# Mutating a minibinder against a lipoate–protein ligase

The target is a lipoate–protein ligase from a Thorarchaeota archaeon, or possibly one domain of it: MRSSRQPEALQRISTLQTNGTSQGDTMKKADYKVSGGKMIRVKLDVRKRRIETIRILGDFFLHPEETINEIERALLKAPIDRDSLVVRIEAAIRKNNAVLIGAQPDDIAIAILMADGSV

The starting binder has 89 residues: SEEEAEILLRKFEKLLKIMEELIKNAEGVDEEELEFLKRKLELFKEEYEQMRKEKSSSKEVELFVLIFISFISKRLGVSKEELEKEISQ

Here is the predicted structure of the unmutated complex.
């Protein structure tokens, strides 16, 4: 299934660095440029190899607007794993009968991986 | 129809003006939130131009009007009812 070498190394690094330094002042950040000049920005705090806090902004439209909060909430405690992130994002969108324009759930997952340092 | 799409595009244009004024007069908004709002305004402006250029269907324009109203209401605190009143004049 998934390679075990990559998750183990990532988990060790995130645990040591995030657990000691991420106190709201210095959250991890990434700006992921999607095709066509669109951008997704992620602010991320990871604790014990899981998402502790997350904020997602971007050059996309999401309706209802509240759905972004549901996506962020669904990602809390998620492991930093592309497939797990995509599944949670898709489920939140479906649950809210939401429309996402200008980005795909995978684009958001990639932005999260970039913020964590996994890609 | 083209006539319906034009009516909706004019409503969208009014929303652009409303959002621009709300950002201009914003107080107590931190710098990062202001940057986010300004970037969103630019995205809505780009979408407006694209919809006019491509002669988007009234259904597509209506969707973006709803998206815009929801965005302003949630992020800038103006009720949907007030916005709908302002753009229908």
């Amino acid at each position: 299934m998934r390679s075990s070498r990559q998750p183990e190394a990532l988990q060790r690094i995130s645990t040591l660095q995030t657990n000691g330094t991420s106190q709201g002042d210095t959250m991890k950040k990434a700006d992921y440029k999607v095709s066509g000049g669109k951008m997704i920005r992620v602010k991320l705090d990871v604790r014990k190899r899981r998402i502790e806090t997350i904020r997602i902004l971007g050059d996309f439209f999401l309706h209802p607007e509240e759905t972004i909060n549901e996506i962020e909430r669904a990602l809390l405690k998620a492991p930093i794993d592309r497939d797990s992130l995509v599944v949670r994002i898709e489920a939140a969108i479906r649950k809210n009968n939401a429309v996402l324009i200008g980005a795909q759930p995978d684009d958001i997952a990639i932005a999260i991986l970039m913020a964590d340092g996994s890609v | 129809s083209e006539e319906e799409a034009e009516i909706l595009l004019r409503k969208f244009e009014k929303l652009l003006k409303i959002m621009e004024e709300l950002i201009k007069n914003a107080e107590g908004v931190d710098e990062e939130e202001l940057e986010f709002l300004k970037r969103k305004l630019e995205l809505f402006k780009e979408e407006y131009e694209q919809m006019r250029k491509e002669k988007s269907s009234s259904k597509e324009v209506e969707l973006f009007v709803l998206i815009f109203i929801s965005f302003i209401s949630k992020r800038l605190g103006v009720s949907k009812e007030e916005l709908e009143k302002e753009i229908s004049q």

The site combines the target's hydrophobic L57, F61 and I101 with its charged K43, D59, E65 and E66. The binder meets it with its second and third helices. All structures and binding outcomes here are computed predictions, not measurements.

Each design modifies the best design so far, and its mutations carry forward only where stated.

## Design 1

Is the variant with F to M at position 64 predicted to be a stronger binder? No, a weaker one.

F64, in helix 3, rests against the target's F61 and I101. Methionine keeps only F61, and the binder shifts. A broad aromatic ring probably spans this hydrophobic patch better than a slender chain.

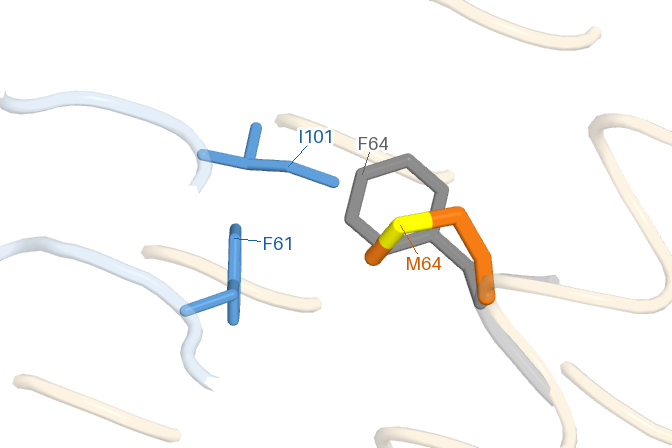
F to M at position 64 beside target F61 and I101, with the old side chain gray, the new one orange and target residues blue. Each close-up shows one of several predicted models, with close polar atoms joined by dashes; some don't hold up in repeat predictions, and the text doesn't count them.

## Design 2

What do E to K at position 32 and K to V at position 40 do to predicted binding? They weaken it greatly.

In helix 2, E32 forms a salt bridge with target K43, while K40 hydrogen-bonds to the backbone of target G58 and F60. The variant cannot be placed reliably. Lysine would face a like charge and valine's side chain cannot donate hydrogen bonds, so either mutation could be responsible.

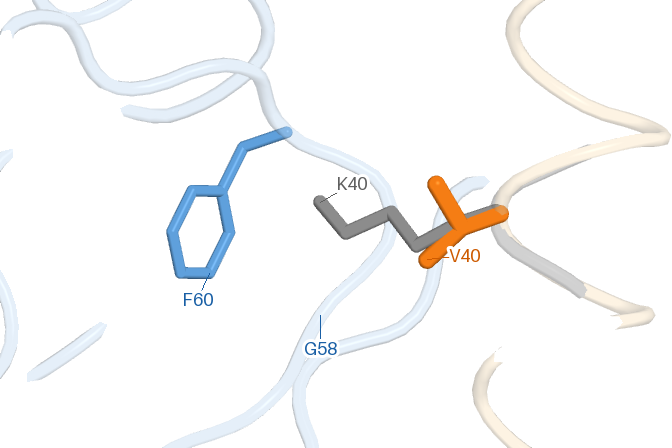
K to V at position 40, overlaid on the earlier pose near target G58 and F60.

## Design 3

Can F to N at position 71 be regarded as beneficial for engaging the target? No, it is predicted to be highly detrimental.

The ring of F71, in helix 3, lies against target E65. With asparagine, no convincing binding arrangement emerges. Even glutamate has a hydrocarbon stretch, which a small polar residue may cover poorly.

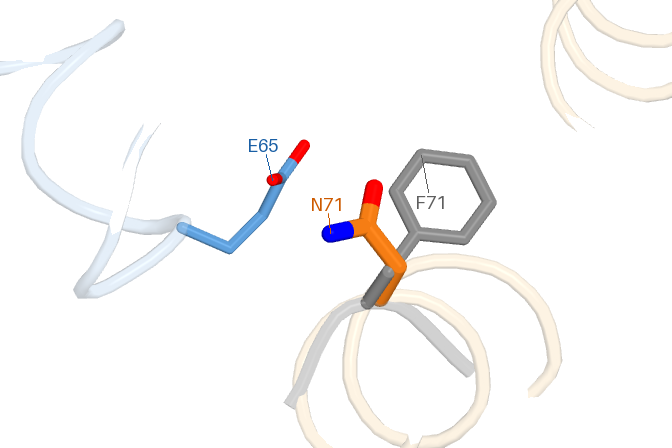
F to N at position 71, overlaid on the earlier pose near target E65.

## Design 4

In what direction, if any, would R to I at position 39 move predicted binding? Sharply downward.

R39, in helix 2, pairs with the negative charge of target D59. Isoleucine is shorter and neutral, and the binder's placement becomes uncertain, suggesting that the salt bridge helps anchor it.

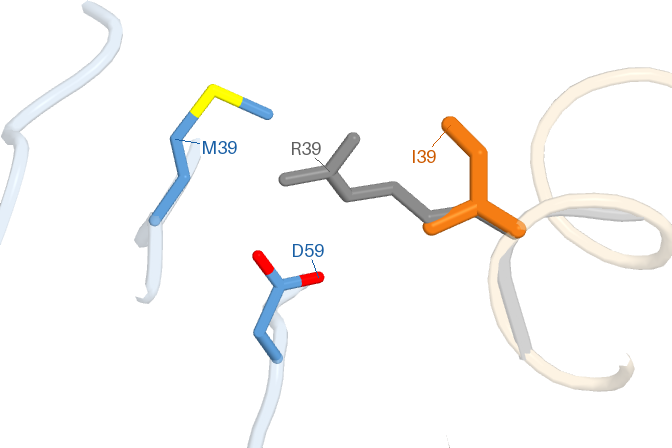
R to I at position 39, overlaid on the earlier pose near target M39 and D59.

## Design 5

Is the variant with I to M at position 67 a stronger binder? No, it is predicted to be much weaker.

I67, in helix 3, nestles against target F61 and H63. Methionine retains both and also reaches target I101, but the binder moves. The contacts alone do not explain the loss; isoleucine's branched shape may fit better.

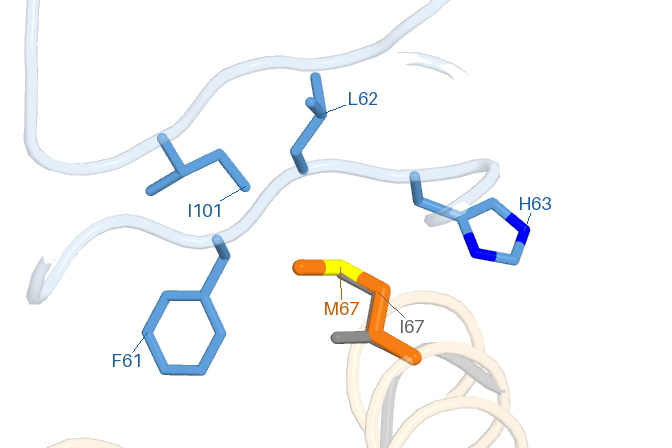
I to M at position 67 near target F61, L62, H63 and I101, with the old binder overlaid on the new pose.

## Design 6

What does I to E at position 67 do to modelled binding? It weakens it severely.

Where isoleucine meets target F61 and H63, glutamate would push a charge into largely nonpolar surroundings. The cost of shedding its water may explain why this design has no dependable placement.

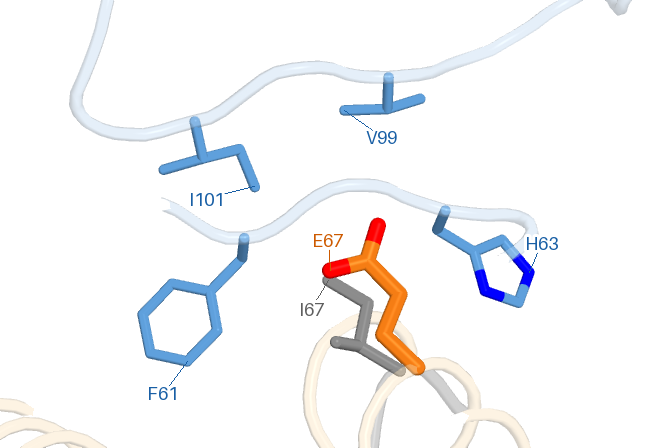
I to E at position 67, overlaid on the earlier pose near target F61, H63, V99 and I101.

## Design 7

Can L to K at position 43 be regarded as beneficial? Yes, predicted binding improves, and this becomes the best design so far.

The binder's L43, in helix 2, touches target D59 and F61, whereas lysine keeps only D59. The binder resettles, and its S70 gains a hydrogen bond to the backbone of target E65. That bond, or a positive charge near D59, may account for the gain.

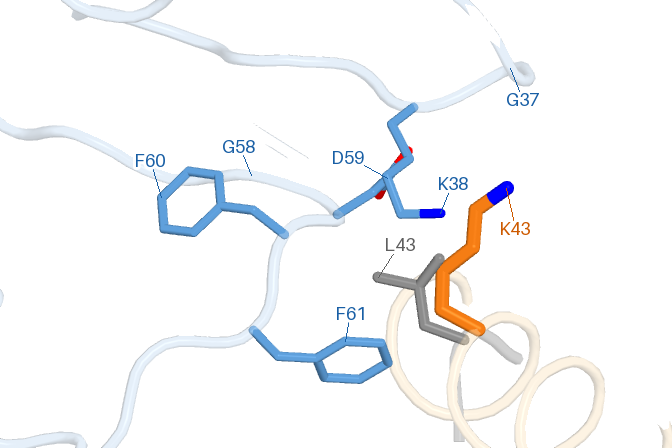
L to K at position 43 near target G37, K38, G58, D59, F60 and F61.

## Design 8

In what direction, if any, would I to A at position 67 move predicted binding? Steeply downward.

Alanine is probably too small to fill isoleucine's space against target F61 and H63, and the binder's location becomes unclear. Together with methionine and glutamate, it suggests that both shape and hydrophobicity matter here.

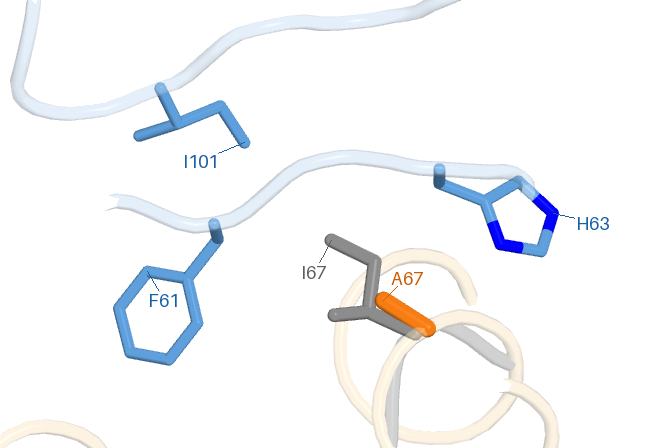
I to A at position 67, overlaid on the earlier pose near target F61, H63 and I101.

## Design 9

Is the variant with R to Y at position 75 expected to bind more strongly? No, far more weakly.

R75, in helix 3, forms a salt bridge with target E65. Tyrosine instead touches target A9, I13 and E65 and hydrogen-bonds to R12. The repositioned binder gains other contacts near the target's N-terminus, but its S70 and F71 both lose E65. The new contacts apparently cannot replace that grip.

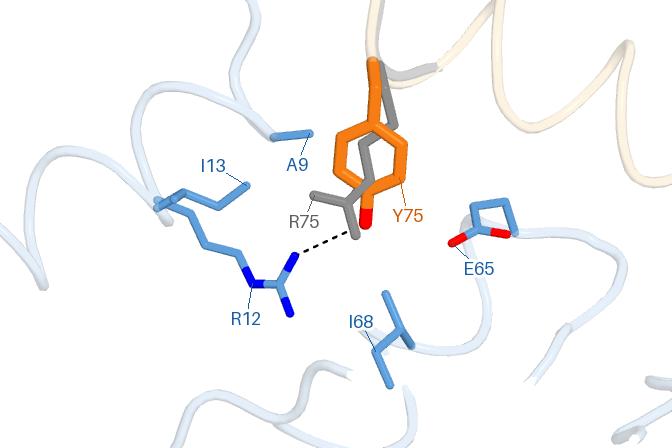
R to Y at position 75 near target A9, R12, I13, E65 and I68, with the old binder overlaid on the new pose.

## Design 10

What does K to F at position 74 do to predicted binding? It strengthens it greatly, and the mutation carries forward.

K74, in helix 3, lies along target E65 and E66 without forming a salt bridge. Phenylalanine keeps those contacts and reaches target I68, so added hydrophobic packing is a likely reason. Elsewhere, binder E47 meets target F61, and binder R75 comes near the like-charged target R55.

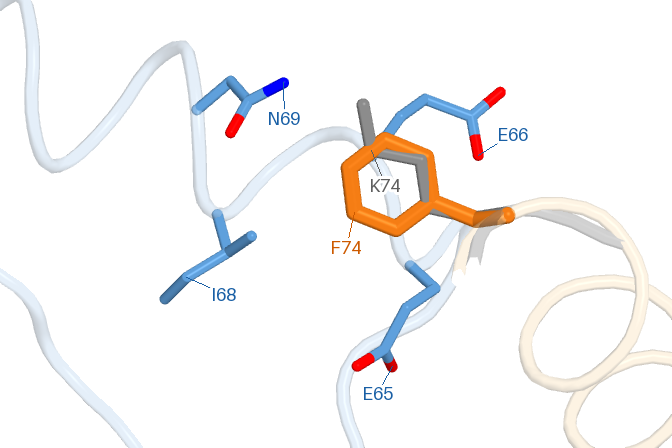
K to F at position 74 near target E65, E66, I68 and N69, with the old binder overlaid on the new pose.

## Design 11

Can E to Y at position 33 together with K to L at position 43 be regarded as beneficial? Yes, modelled binding improves, and both mutations carry forward.

In helix 2, E33 only grazes target R55, and tyrosine finds no lasting partner. Binder K43, which by now forms a salt bridge with target D59, reverts to a leucine touching D59 and F61. The binder shifts: its R39 leaves target M39 to lie against D59, its E47 leaves F61, and its R75 draws away from R55.

Neither mutation can be credited alone. Since lysine outperforms leucine in design 7, the preference at position 43 may depend on context.

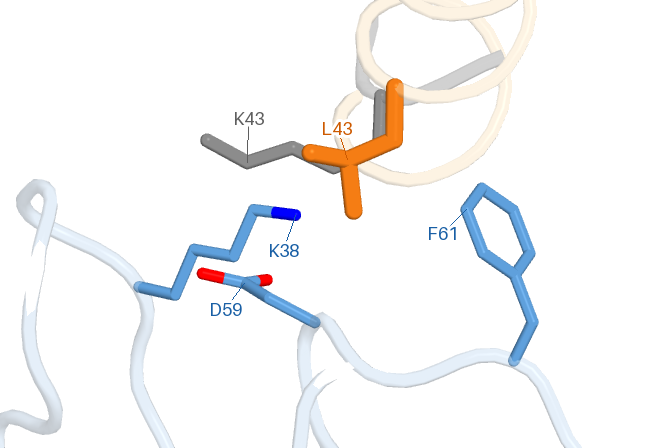
K to L at position 43 near target K38, D59 and F61.

## Design 12

In what direction, if any, would F to I at position 74 move predicted binding? Downward.

Isoleucine still touches target E65 and E66 but misses I68, and binder S70 loses a hydrogen bond to E66. Lysine also misses I68, suggesting that the ring's reach matters beyond simply being hydrophobic.

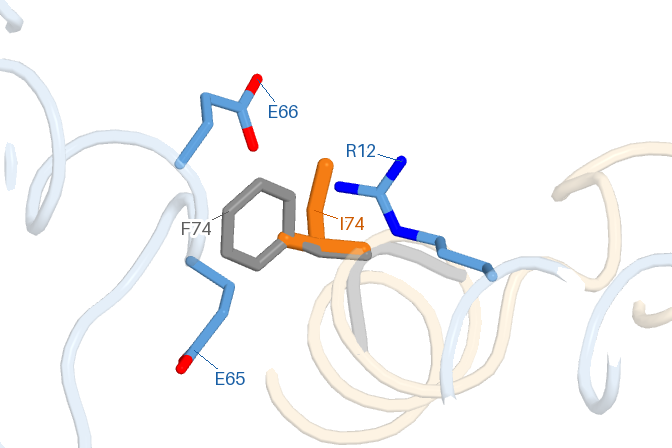
F to I at position 74 near target R12, E65 and E66, with the old binder overlaid on the new pose.

## Design 13

Is the variant with A to L at position 26 and F to D at position 36 a stronger binder? No, it is predicted to be weaker.

Position 26, in a loop, makes no consistent target contact with either residue. F36, in helix 2, leans on target L57. Aspartate keeps that contact and adds a salt bridge to target R41, while the binder shifts and its E32 pairs with target K29. Losing the ring's hydrophobic bulk may outweigh these gains, though the mutations are not tested separately.

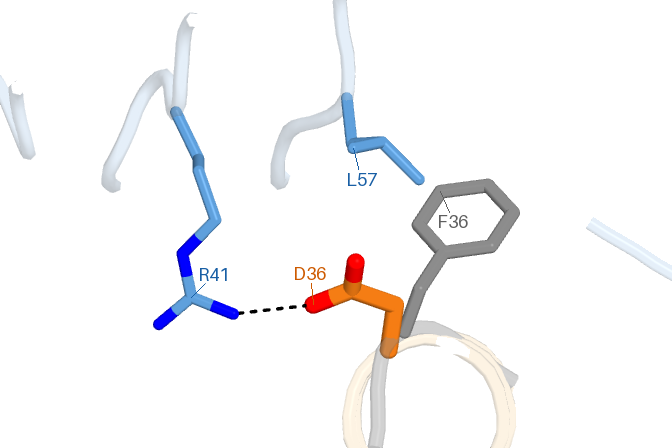
F to D at position 36 near target R41 and L57, with the old binder overlaid on the new pose.

## Design 14

What does R to N at position 75 do to computed binding? It weakens it greatly.

Asparagine trades arginine's salt bridge and packing with target E65 for a hydrogen bond, and touches target A9. The binder moves, and its S70 loses the bond to target E66. As with tyrosine, a neutral contact seems a poor substitute for the charge pair.

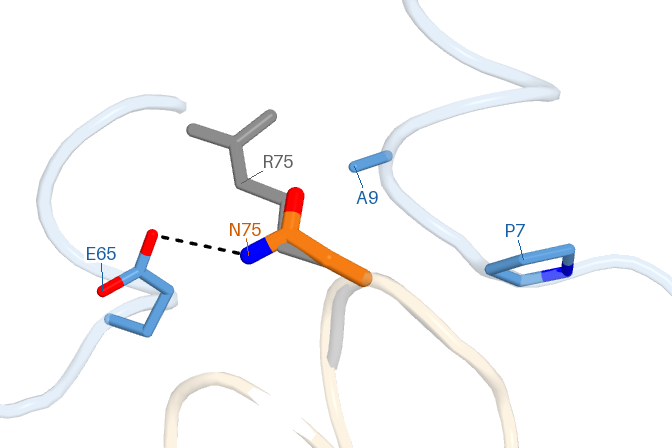
R to N at position 75 near target P7, A9 and E65, with the old binder overlaid on the new pose.

## Design 15

Can S to Y at position 70 with F to K at position 71 be regarded as beneficial? No, the pair is predicted to be very detrimental.

In helix 3, S70 hydrogen-bonds to target E66 and the backbone of E65, while F71 covers E65. The variant has no trustworthy placement. Tyrosine may crowd the site, and lysine removes a ring that seems important in design 3, but their effects cannot be separated.

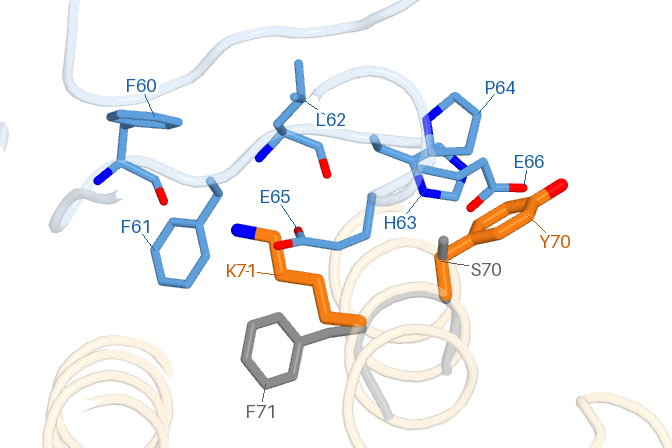
S to Y at position 70 and F to K at position 71, overlaid on the earlier pose near target F60 through E66.

## Design 16

In what direction, if any, would F to Q at position 64 move predicted binding? Downward.

Polar glutamine gives up the ring's contacts with target F61 and I101 and makes no stable ones of its own. New contacts from binder L22 and E82 near the target's N-terminus apparently do not compensate. As with methionine, the hydrophobic patch is probably less well covered.

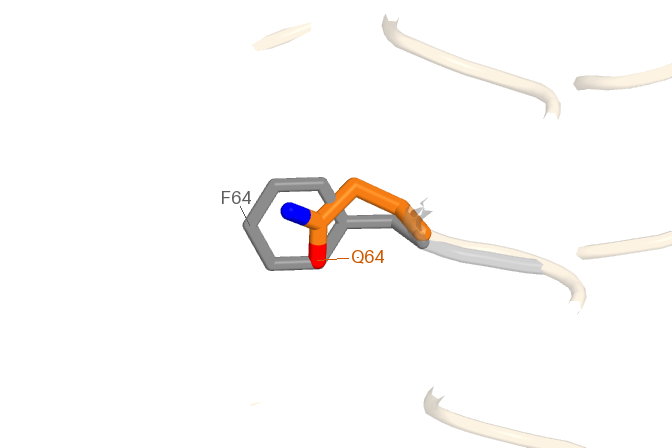
F to Q at position 64, with the old binder overlaid on the new pose and no target residue close enough to draw.

## What the target wants from a binder

The best design overall is design 11: SEEEAEILLRKFEKLLKIMEELIKNAEGVDEEYLEFLKRKLELFKEEYEQMRKEKSSSKEVELFVLIFISFISFRLGVSKEELEKEISQ

It is predicted to bind far more strongly than the starting binder, and differs by E to Y at position 33 and K to F at position 74. Only the latter is tested alone.

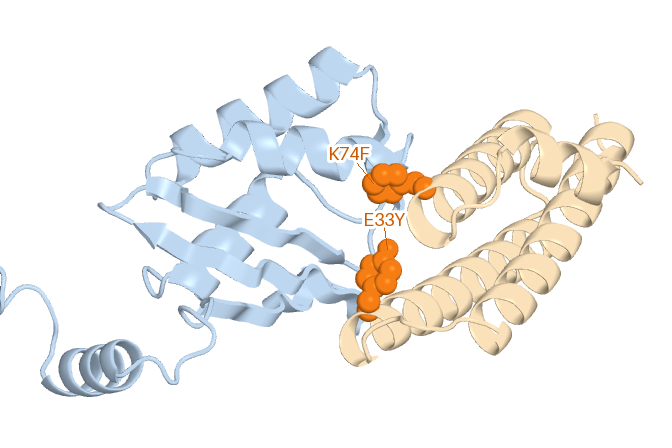
The final complex, with the target pale blue, the binder pale orange and side chains that differ from the start as orange spheres.

The predictions favor hydrophobic side chains around target F61, especially an aromatic ring at binder position 64 and isoleucine at 67, with F44 alongside. Against the target helix bearing E65, E66 and I68, they favor phenylalanines at 71 and 74 and a positively charged arginine at 75. Another arginine at 39 suits target D59, while either leucine or lysine can serve at 43.

Support is less direct for the binder's acidic E32, aromatic F36, backbone-bonding K40 and small, polar S70, since each is mutated only in a pair.

The predictions disfavor neutralizing either arginine, replacing the rings at 64, 71 or 74, and altering the shape or charge at 67. They also disfavor trading the hold on F61 or E65 for contacts near the target's N-terminus.